A binder at this site on a 5'-deoxynucleotidase from a Desulfurococcaceae archaeon has to cover hydrophobic patches on helices and loops while accommodating the charged side chains and backbone groups among them. Burying the patches pays, but taking water away from a polar group is costly unless it finds another partner.

The target sequence is: MLEVKYELAMRVKNIARAGWMMRGVPPSESETVAAHSYEVAVLALILGGKLRVSGFPVDVEKVLKLALLHDIAESITGDIVKAIKERIPDTVTIELEALRELGMEEYAGLLEELGSGRSVEAYLVEVCDNLATLLQAIRYVNRGYTQVLELAESVRRRLEMLLRSGPLPEEALAILRRTVSDLLVSGEV

The starting minibinder, with two helices facing the site, is: SDDEEERHERFIKRVDRIQELRRELDELAYELFQAGNDDEELEEEIDEVIDEIVEVLEEIKDNR

The two are predicted to dock like this:
């Protein structure tokens, strides 16, 4: 039973994230859910570390759980794209059932918190999720997949909004904005 | 129990089906892009695949 649940969860290593191929990224080059989640976790450690060094508490264990597991239900459901969401109004119930089948129901409350943005850690992971997507979009544009630019611009606007008004003092938000800006400089075209 | 094993086997079959359908959807989306996003036959195929994905996801939601 554990072996079966573990192998189901690890299918995220081979599941492509939606959205890239409709913008011209070949299937063979499409980012996997696992690769995305790894980058989100690394970014969350970097941004969280900057905050902690400046005296703003961040629960590192919580941020890592959120980052690593935020898309784990996709091992069962696949990436639930907009066209699918429009036809199924209650995707939350499906995602909760997926977590139960993976033996990860104990994380369901933590993952539901991510959507609400009620904690510094959930907010930070949402910032990093958008930043990871933007960085990957920039990499695709630099490879010549220029139709990805539309997605990159949309995600950049979302990221800017998140960095303007998070559940943190302005000093902390300024630290995050500078760190994000530094990471984006090498990817700008 | 035998009932739990049968439910689990149905669940695995549904997950395998979702994975097959998602791969097909991704390939069709790329083919549509290559066709300039203007191919009614590919759009119809994509819609049919999406409908089947929705059906399987509803089965997962109901845990049948």
């Amino acid at each position: 039973m554990l072996e079966v649940k573990y192998e189901l969860a690890m299918r995220v290593k081979n599941i492509a994230r939606a959205g890239w191929m409709m913008r011209g990224v070949p299937p063979s080059e499409s980012e996997t859910v696992a690769a995305h989640s790894y980058e989100v976790a690394v970014l969350a450690l970097i941004l969280g570390g900057k905050l902690r060094v400046s005296g703003f508490p961040v629960d590192v264990e919580k941020v890592l759980k959120l980052a690593l597991l935020h898309d784990i239900a996709e091992s069962i459901t696949g990436d639930i794209v907009k066209a699918i969401k429009e036809r199924i109004p209650d995707t939350v119930t499906i995602e909760l059932e997926a977590l139960r089948e993976l033996g990860m129901e104990e994380y369901a409350g933590l993952l539901e918190e991510l959507g609400s943005g009620r904690s510094v850690e959930a907010y930070l992971v949402e910032v990093c999720d958008n930043l990871a997507t933007l960085l990957q979009a920039i990499r695709y544009v630099n490879r010549g997949y220029t139709q990805v630019l539309e997605l990159a611009e949309s995600v950049r606007r979302r990221l800017e909004m998140l960095l303007r008004s998070g559940p943190l003092p302005e000093e902390a938000l300024a630290i995050l904005r500078r760190t994000v800006s530094d990471l984006l400089v090498s990817g700008e075209v | 129990s035998d009932d739990e094993e049968e439910r689990h086997e149905r669940f695995i079959k549904r997950v395998d089906r979702i994975q097959e359908l998602r791969r097909e959807l991704d390939e069709l989306a790329y083919e549509l892009f290559q066709a300039g996003n203007d191919d009614e036959e590919l759009e119809e195929e994509i819609d049919e695949v999406i409908d089947e994905i929705v059906e399987v996801l509803e089965e997962i939601k109901d845990n049948r």

All structures and outcomes here are computed by a predictive model, and real binding may differ. Binder residues go by position, while names such as R11 always belong to the target.

The first round changes H to F at position 8 and A to F at position 29, both in the first helix. The histidine only grazes V4, and the alanine rests on M22. In the prediction this looks like a better binder than the start, and both changes are kept. The new ring at position 8 lies against M1, V4 and K5, while that at 29 covers M21 and M22. Extra hydrophobic burial probably helps, though neither ring can be credited separately.

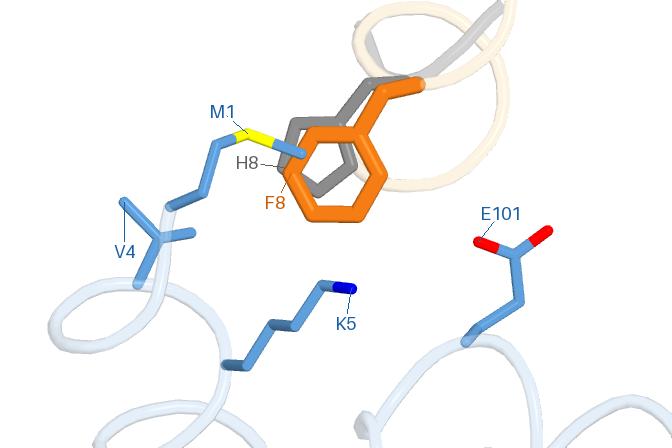
H to F at position 8 near M1, V4 and K5, with the old side chain gray, the new one orange and target residues blue. Here and below, any dashes link polar atoms that lie close in one sampled model; the discussion ignores those that don't recur across predictions.

Next come Q to V at position 19, which hydrogen-bonds to R11, and L to V at position 57, which sits against T77, I88 and I94 from the second helix. Compared with the best design so far, the variant is predicted to bind far more weakly and is dropped. Position 19 now hardly reaches R11, and 57 loses T77. Valine's short reach and poor helix propensity could matter at either place.

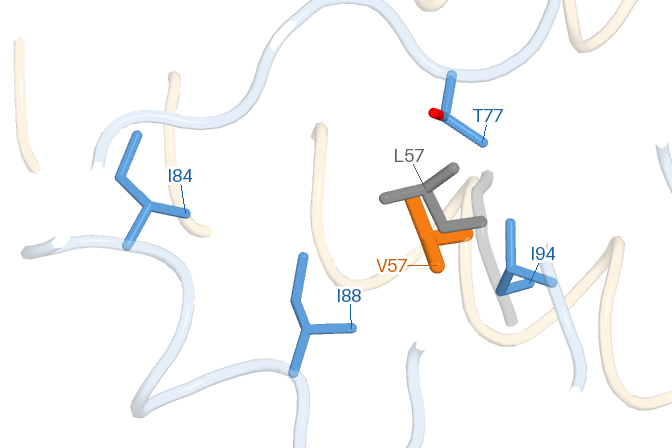
L to V at position 57, near T77, I88 and I94.

I to E at position 50 replaces a side chain lying against I84 and R87. The change is computed to be roughly neutral and is not adopted. Glutamate keeps I84 but leaves R87, which also loses its salt bridge to position 47. Those contacts seem dispensable.

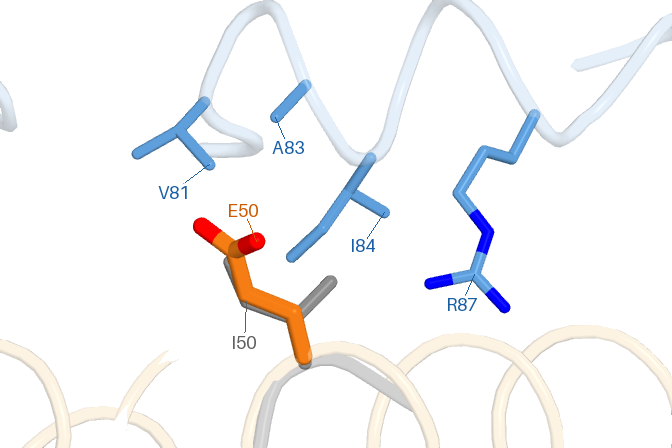
I to E at position 50, near I84 and R87.

Y to K at position 30 replaces a ring spread across G24, V25, P26 and P27. It severely compromises predicted affinity, so tyrosine stays. Lysine finds no lasting contact, presumably because a flexible, charged chain cannot match a flat ring against this largely nonpolar loop.

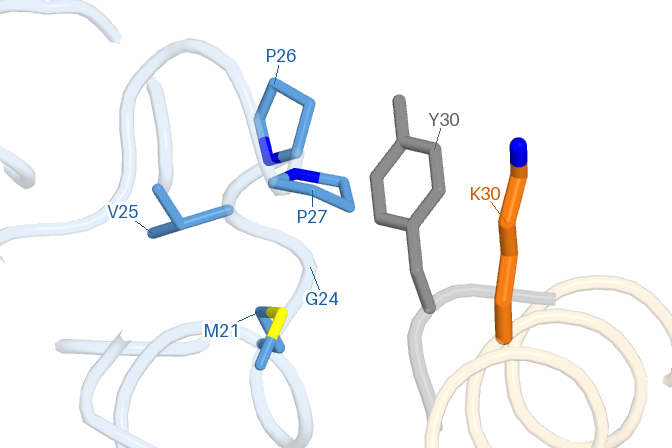
Y to K at position 30, beside G24, V25, P26 and P27.

I to Y at position 60 alters a residue that just brushes I76 and E97. The variant looks like a worse binder in the model and is set aside. Yet tyrosine contacts I76, I94, E97 and E101 and hydrogen-bonds to the backbone of E97 and A98. These added contacts do not explain the loss.

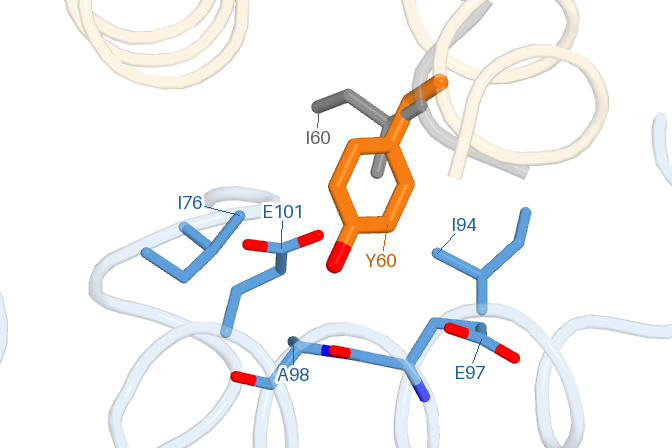
I to Y at position 60, near I76, I94, E97, A98 and E101.

The same lightly engaged residue then goes from I to N at position 60. Predicted binding is far weaker than for the best design so far, and isoleucine remains. Asparagine makes no stable contact, although position 64 gains a salt bridge to E97. Taken with tyrosine, this suggests a preference for a medium-sized, wholly nonpolar side chain.

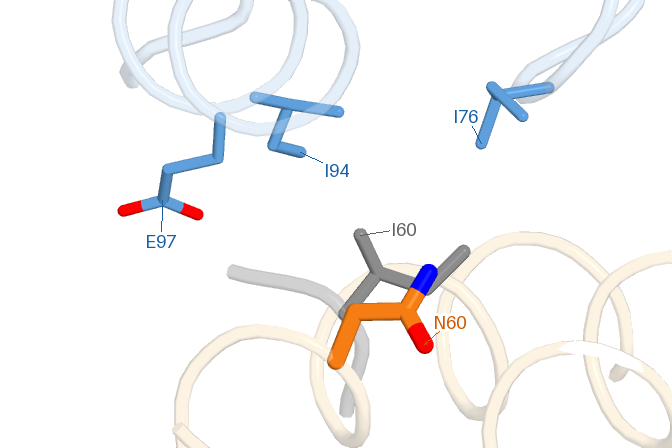
I to N at position 60, near I76, I94 and E97.

I to N at position 18 changes a first-helix residue resting on T77. This is a predicted gain for binding and is carried forward. Asparagine hydrogen-bonds to the backbone of I76 and T77, and the arginine at position 22 also bonds to the T77 backbone. The amide likely satisfies polar groups that isoleucine could only cover.

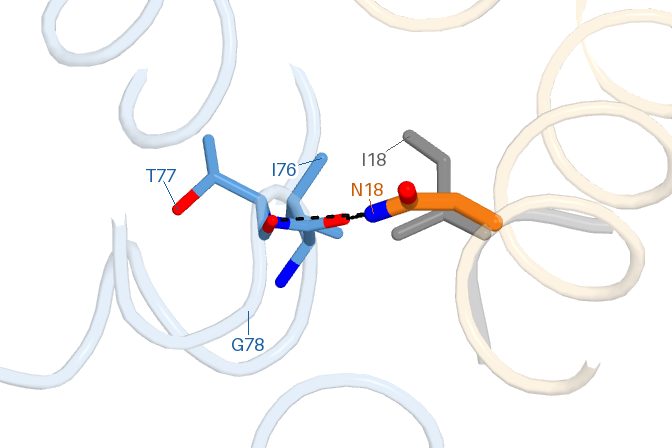
I to N at position 18, beside I76, T77 and G78.

D to P at position 16 replaces a salt-bridge partner of R11. Modelled affinity falls sharply, and the change is discarded. Proline has no steady contact with the target. It also lacks the backbone NH that a helix needs, so distortion of the first helix is a likely cause.

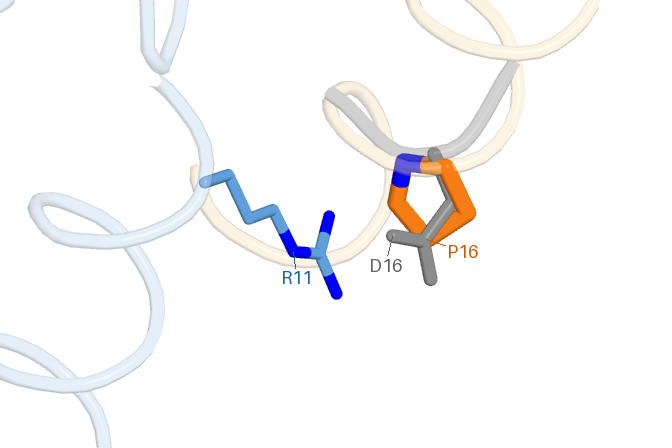
D to P at position 16, near R11.

The next round pairs Q to L at position 19, which touches and hydrogen-bonds to R11, with V to T at position 49, which has no regular target contact. The predicted binder looks neither better nor worse, and neither change is kept. Leucine settles on I15, perhaps offsetting the lost hydrogen bond, while threonine stays unengaged.

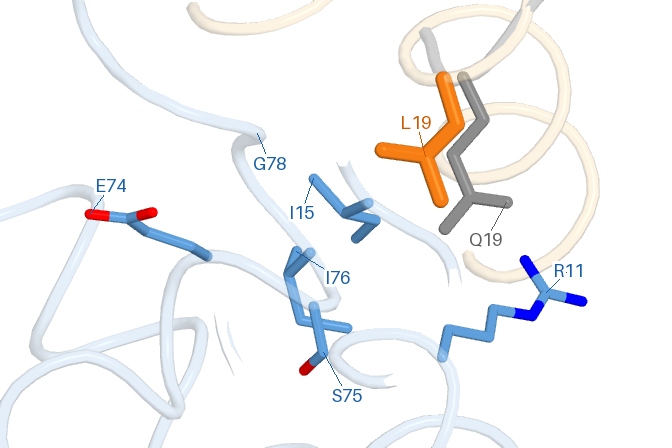
Q to L at position 19, near R11 and I15.

Q to L at position 19 is then tried alone, again replacing the glutamine bonded to R11. It and the best design so far are expected to bind about equally, so glutamine stays. Leucine lies against R11 and I15, while position 22 loses its hold on T77, G78 and D79. Nonpolar contact apparently substitutes here, given a side chain with enough reach.

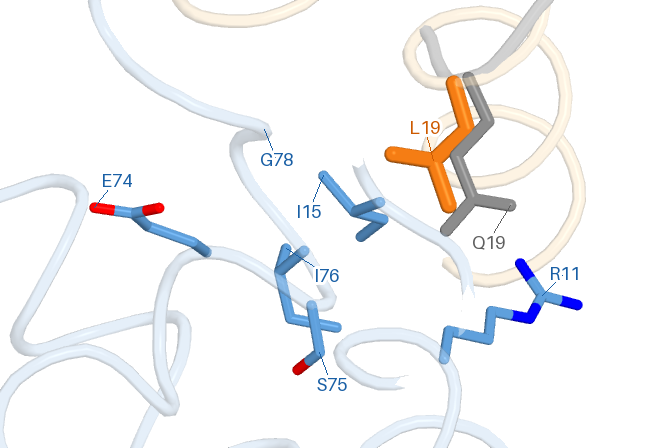
Q to L at position 19 as a single change, near R11 and I15.

F to K at position 11, whose ring meets I76 and E101, comes with E to Y at position 58, which skims I88 and P89. The pair is a predicted loss and is dropped. Tyrosine rests on I88, but lysine keeps only E101, and position 7 loses its salt bridge to that glutamate. Uncovering I76 is a plausible cost, although the two changes cannot be separated.

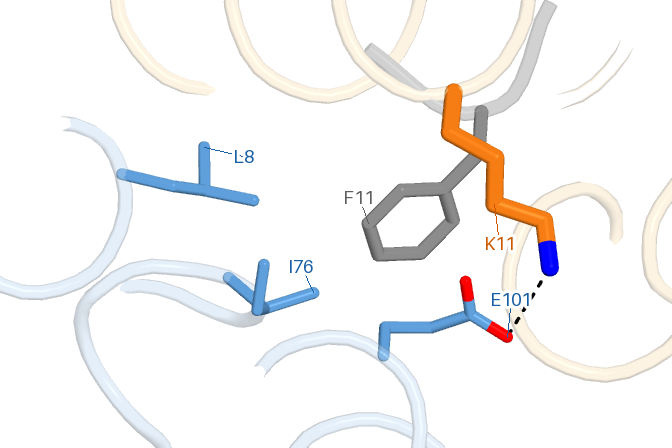
F to K at position 11, near I76 and E101.

F to A at position 33 takes a ring away from R23, G24 and Q147. This boosts predicted affinity and joins the design. The binder's backbone at 33 now hydrogen-bonds to Q147. Perhaps the ring suited these polar surroundings poorly, and a small side chain lets the helix approach.

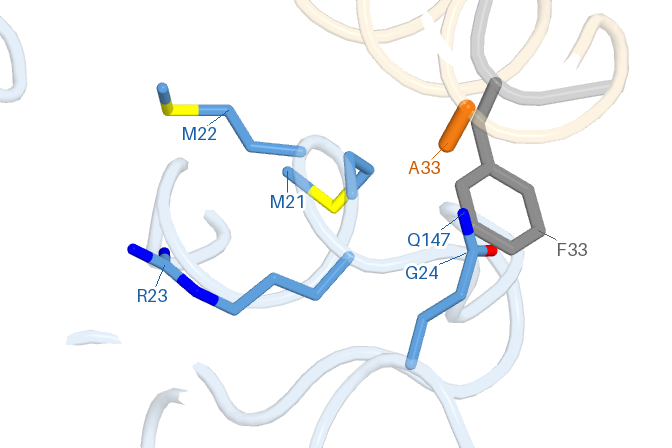
F to A at position 33, near R23, G24 and Q147.

R to Y at position 14 changes a residue with no persistent target contact. The modelled variant looks about as good as the best design so far and is not retained. Tyrosine is equally out of reach, which probably explains the indifference.

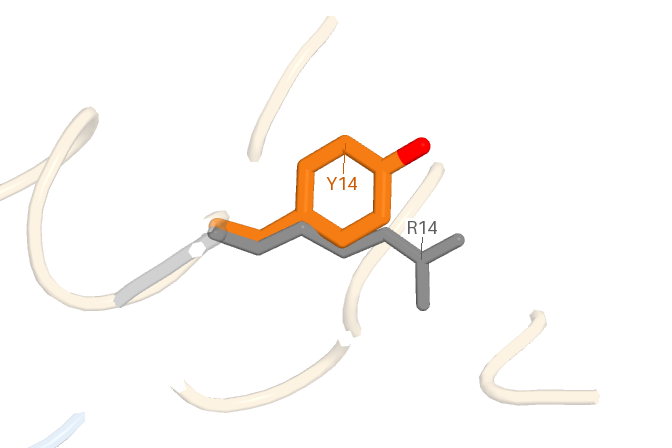
R to Y at position 14, with no target residue close enough to draw.

D to N at position 16 revisits the salt bridge to R11. The two designs are predicted to bind about the same, and aspartate stays. Asparagine hydrogen-bonds to R11, so the charge seems unnecessary, which fits the idea that proline's trouble lay in the helix.

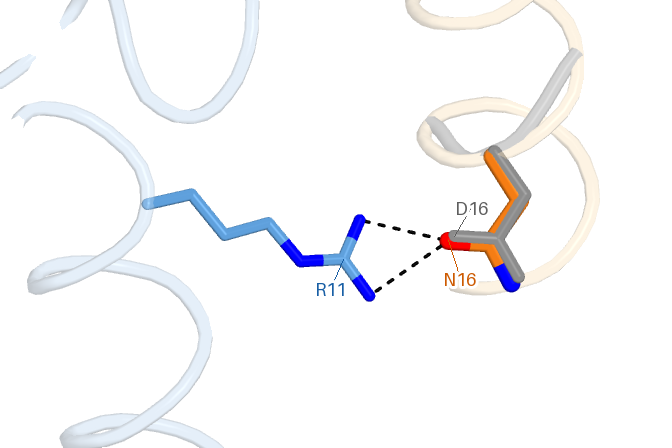
D to N at position 16, near R11.

F to E at position 8, which covers M1, V4 and K5, is combined with L to G at position 57, which contacts T77 and I88. Together they are a large predicted loss, and both are discarded. Glutamate only brushes M1, and glycine has no lasting contact. Either stripped patch could be responsible, and glycine may also loosen the second helix.

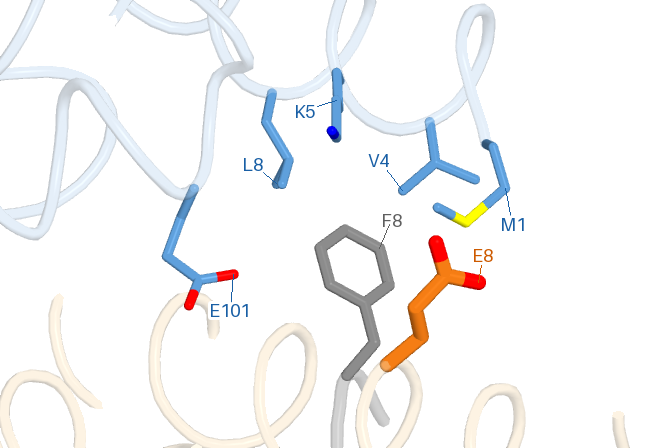
F to E at position 8, near M1, V4 and K5.

E to Q at position 52 alters a second-helix residue that does not engage the target. It leaves computed affinity essentially intact and is not taken up. Glutamine finds no partner either, so this charge probably matters little.

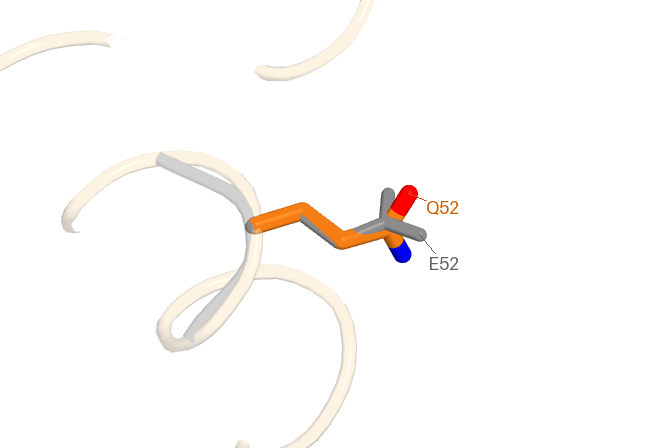
E to Q at position 52, with no target residue close enough to draw.

R to H at position 22 replaces an arginine that lies on G78 and D79 and hydrogen-bonds to the backbone of T77 and D79. The variant looks like a better binder in the prediction and is kept. Histidine retains the packing and the T77 bond but gives up the D79 bond. The contacts alone do not explain the gain, though a less flexible side chain may cost less to fix in place.

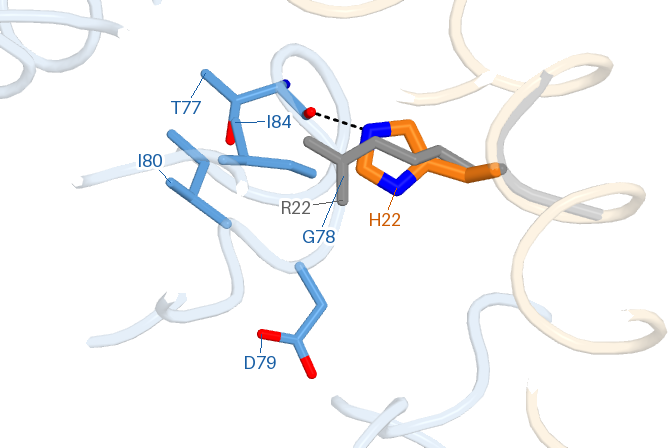
R to H at position 22, beside T77, G78 and D79.

N to F at position 18 replaces the amide bonded to the backbone of I76 and T77. Predicted binding is far weaker than for the best design so far, so asparagine stays. The ring lies on I76, T77 and G78 without those hydrogen bonds, and the histidine at 22 loses its contacts. Like isoleucine, it probably covers backbone groups it cannot satisfy, and its bulk may displace its neighbour.

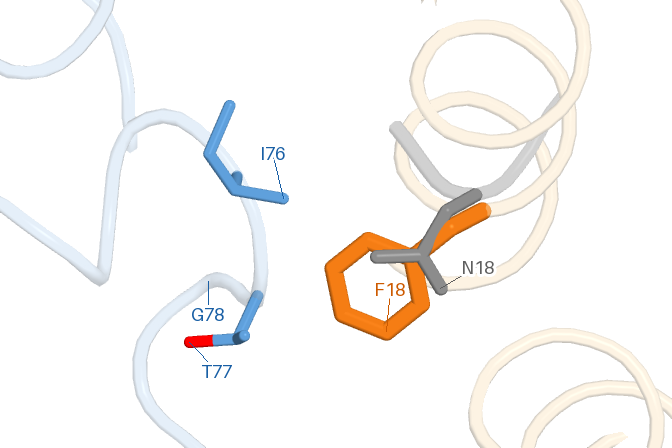
N to F at position 18, beside I76, T77 and G78.

The best design overall carries F at positions 8 and 29, N at 18, H at 22 and A at 33. It is predicted to bind far better than the start, with a confidently modelled interface.

Its sequence is: SDDEEERFERFIKRVDRNQELHRELDELFYELAQAGNDDEELEEEIDEVIDEIVEVLEEIKDNR

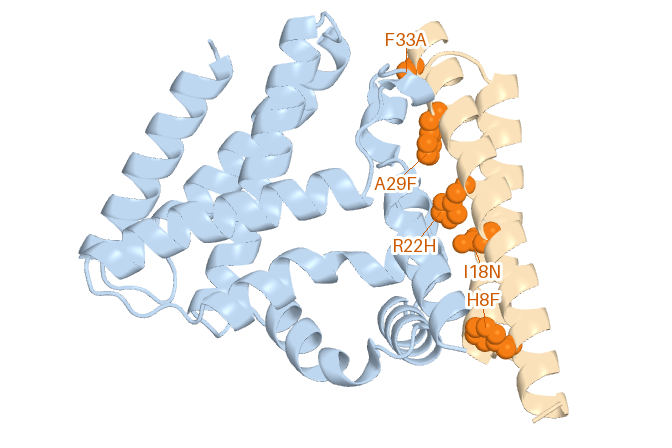
The final complex, with the target pale blue, the binder pale orange and side chains that differ from the start as orange spheres.

Against this target, the predictions favor hydrogen-bonding side chains along the backbone around T77, namely asparagine at position 18 and histidine at 22, flanked by hydrophobic packing. They favor tyrosine at 30 over the G24 to P27 loop, isoleucine at 60 beside I76, and a small residue at 33 near Q147. Phenylalanines at 8, 11 and 29 and leucine at 57 also appear useful, though that evidence comes from paired changes. Positions 14, 49, 50 and 52 tolerate the substitutions tried, as does 19 with leucine and 16 with asparagine. The predictions disfavor proline within the first helix, a hydrophobic side chain at 18, and trading established hydrophobic contacts at 30, 57 or 60 for charged, polar or shorter residues.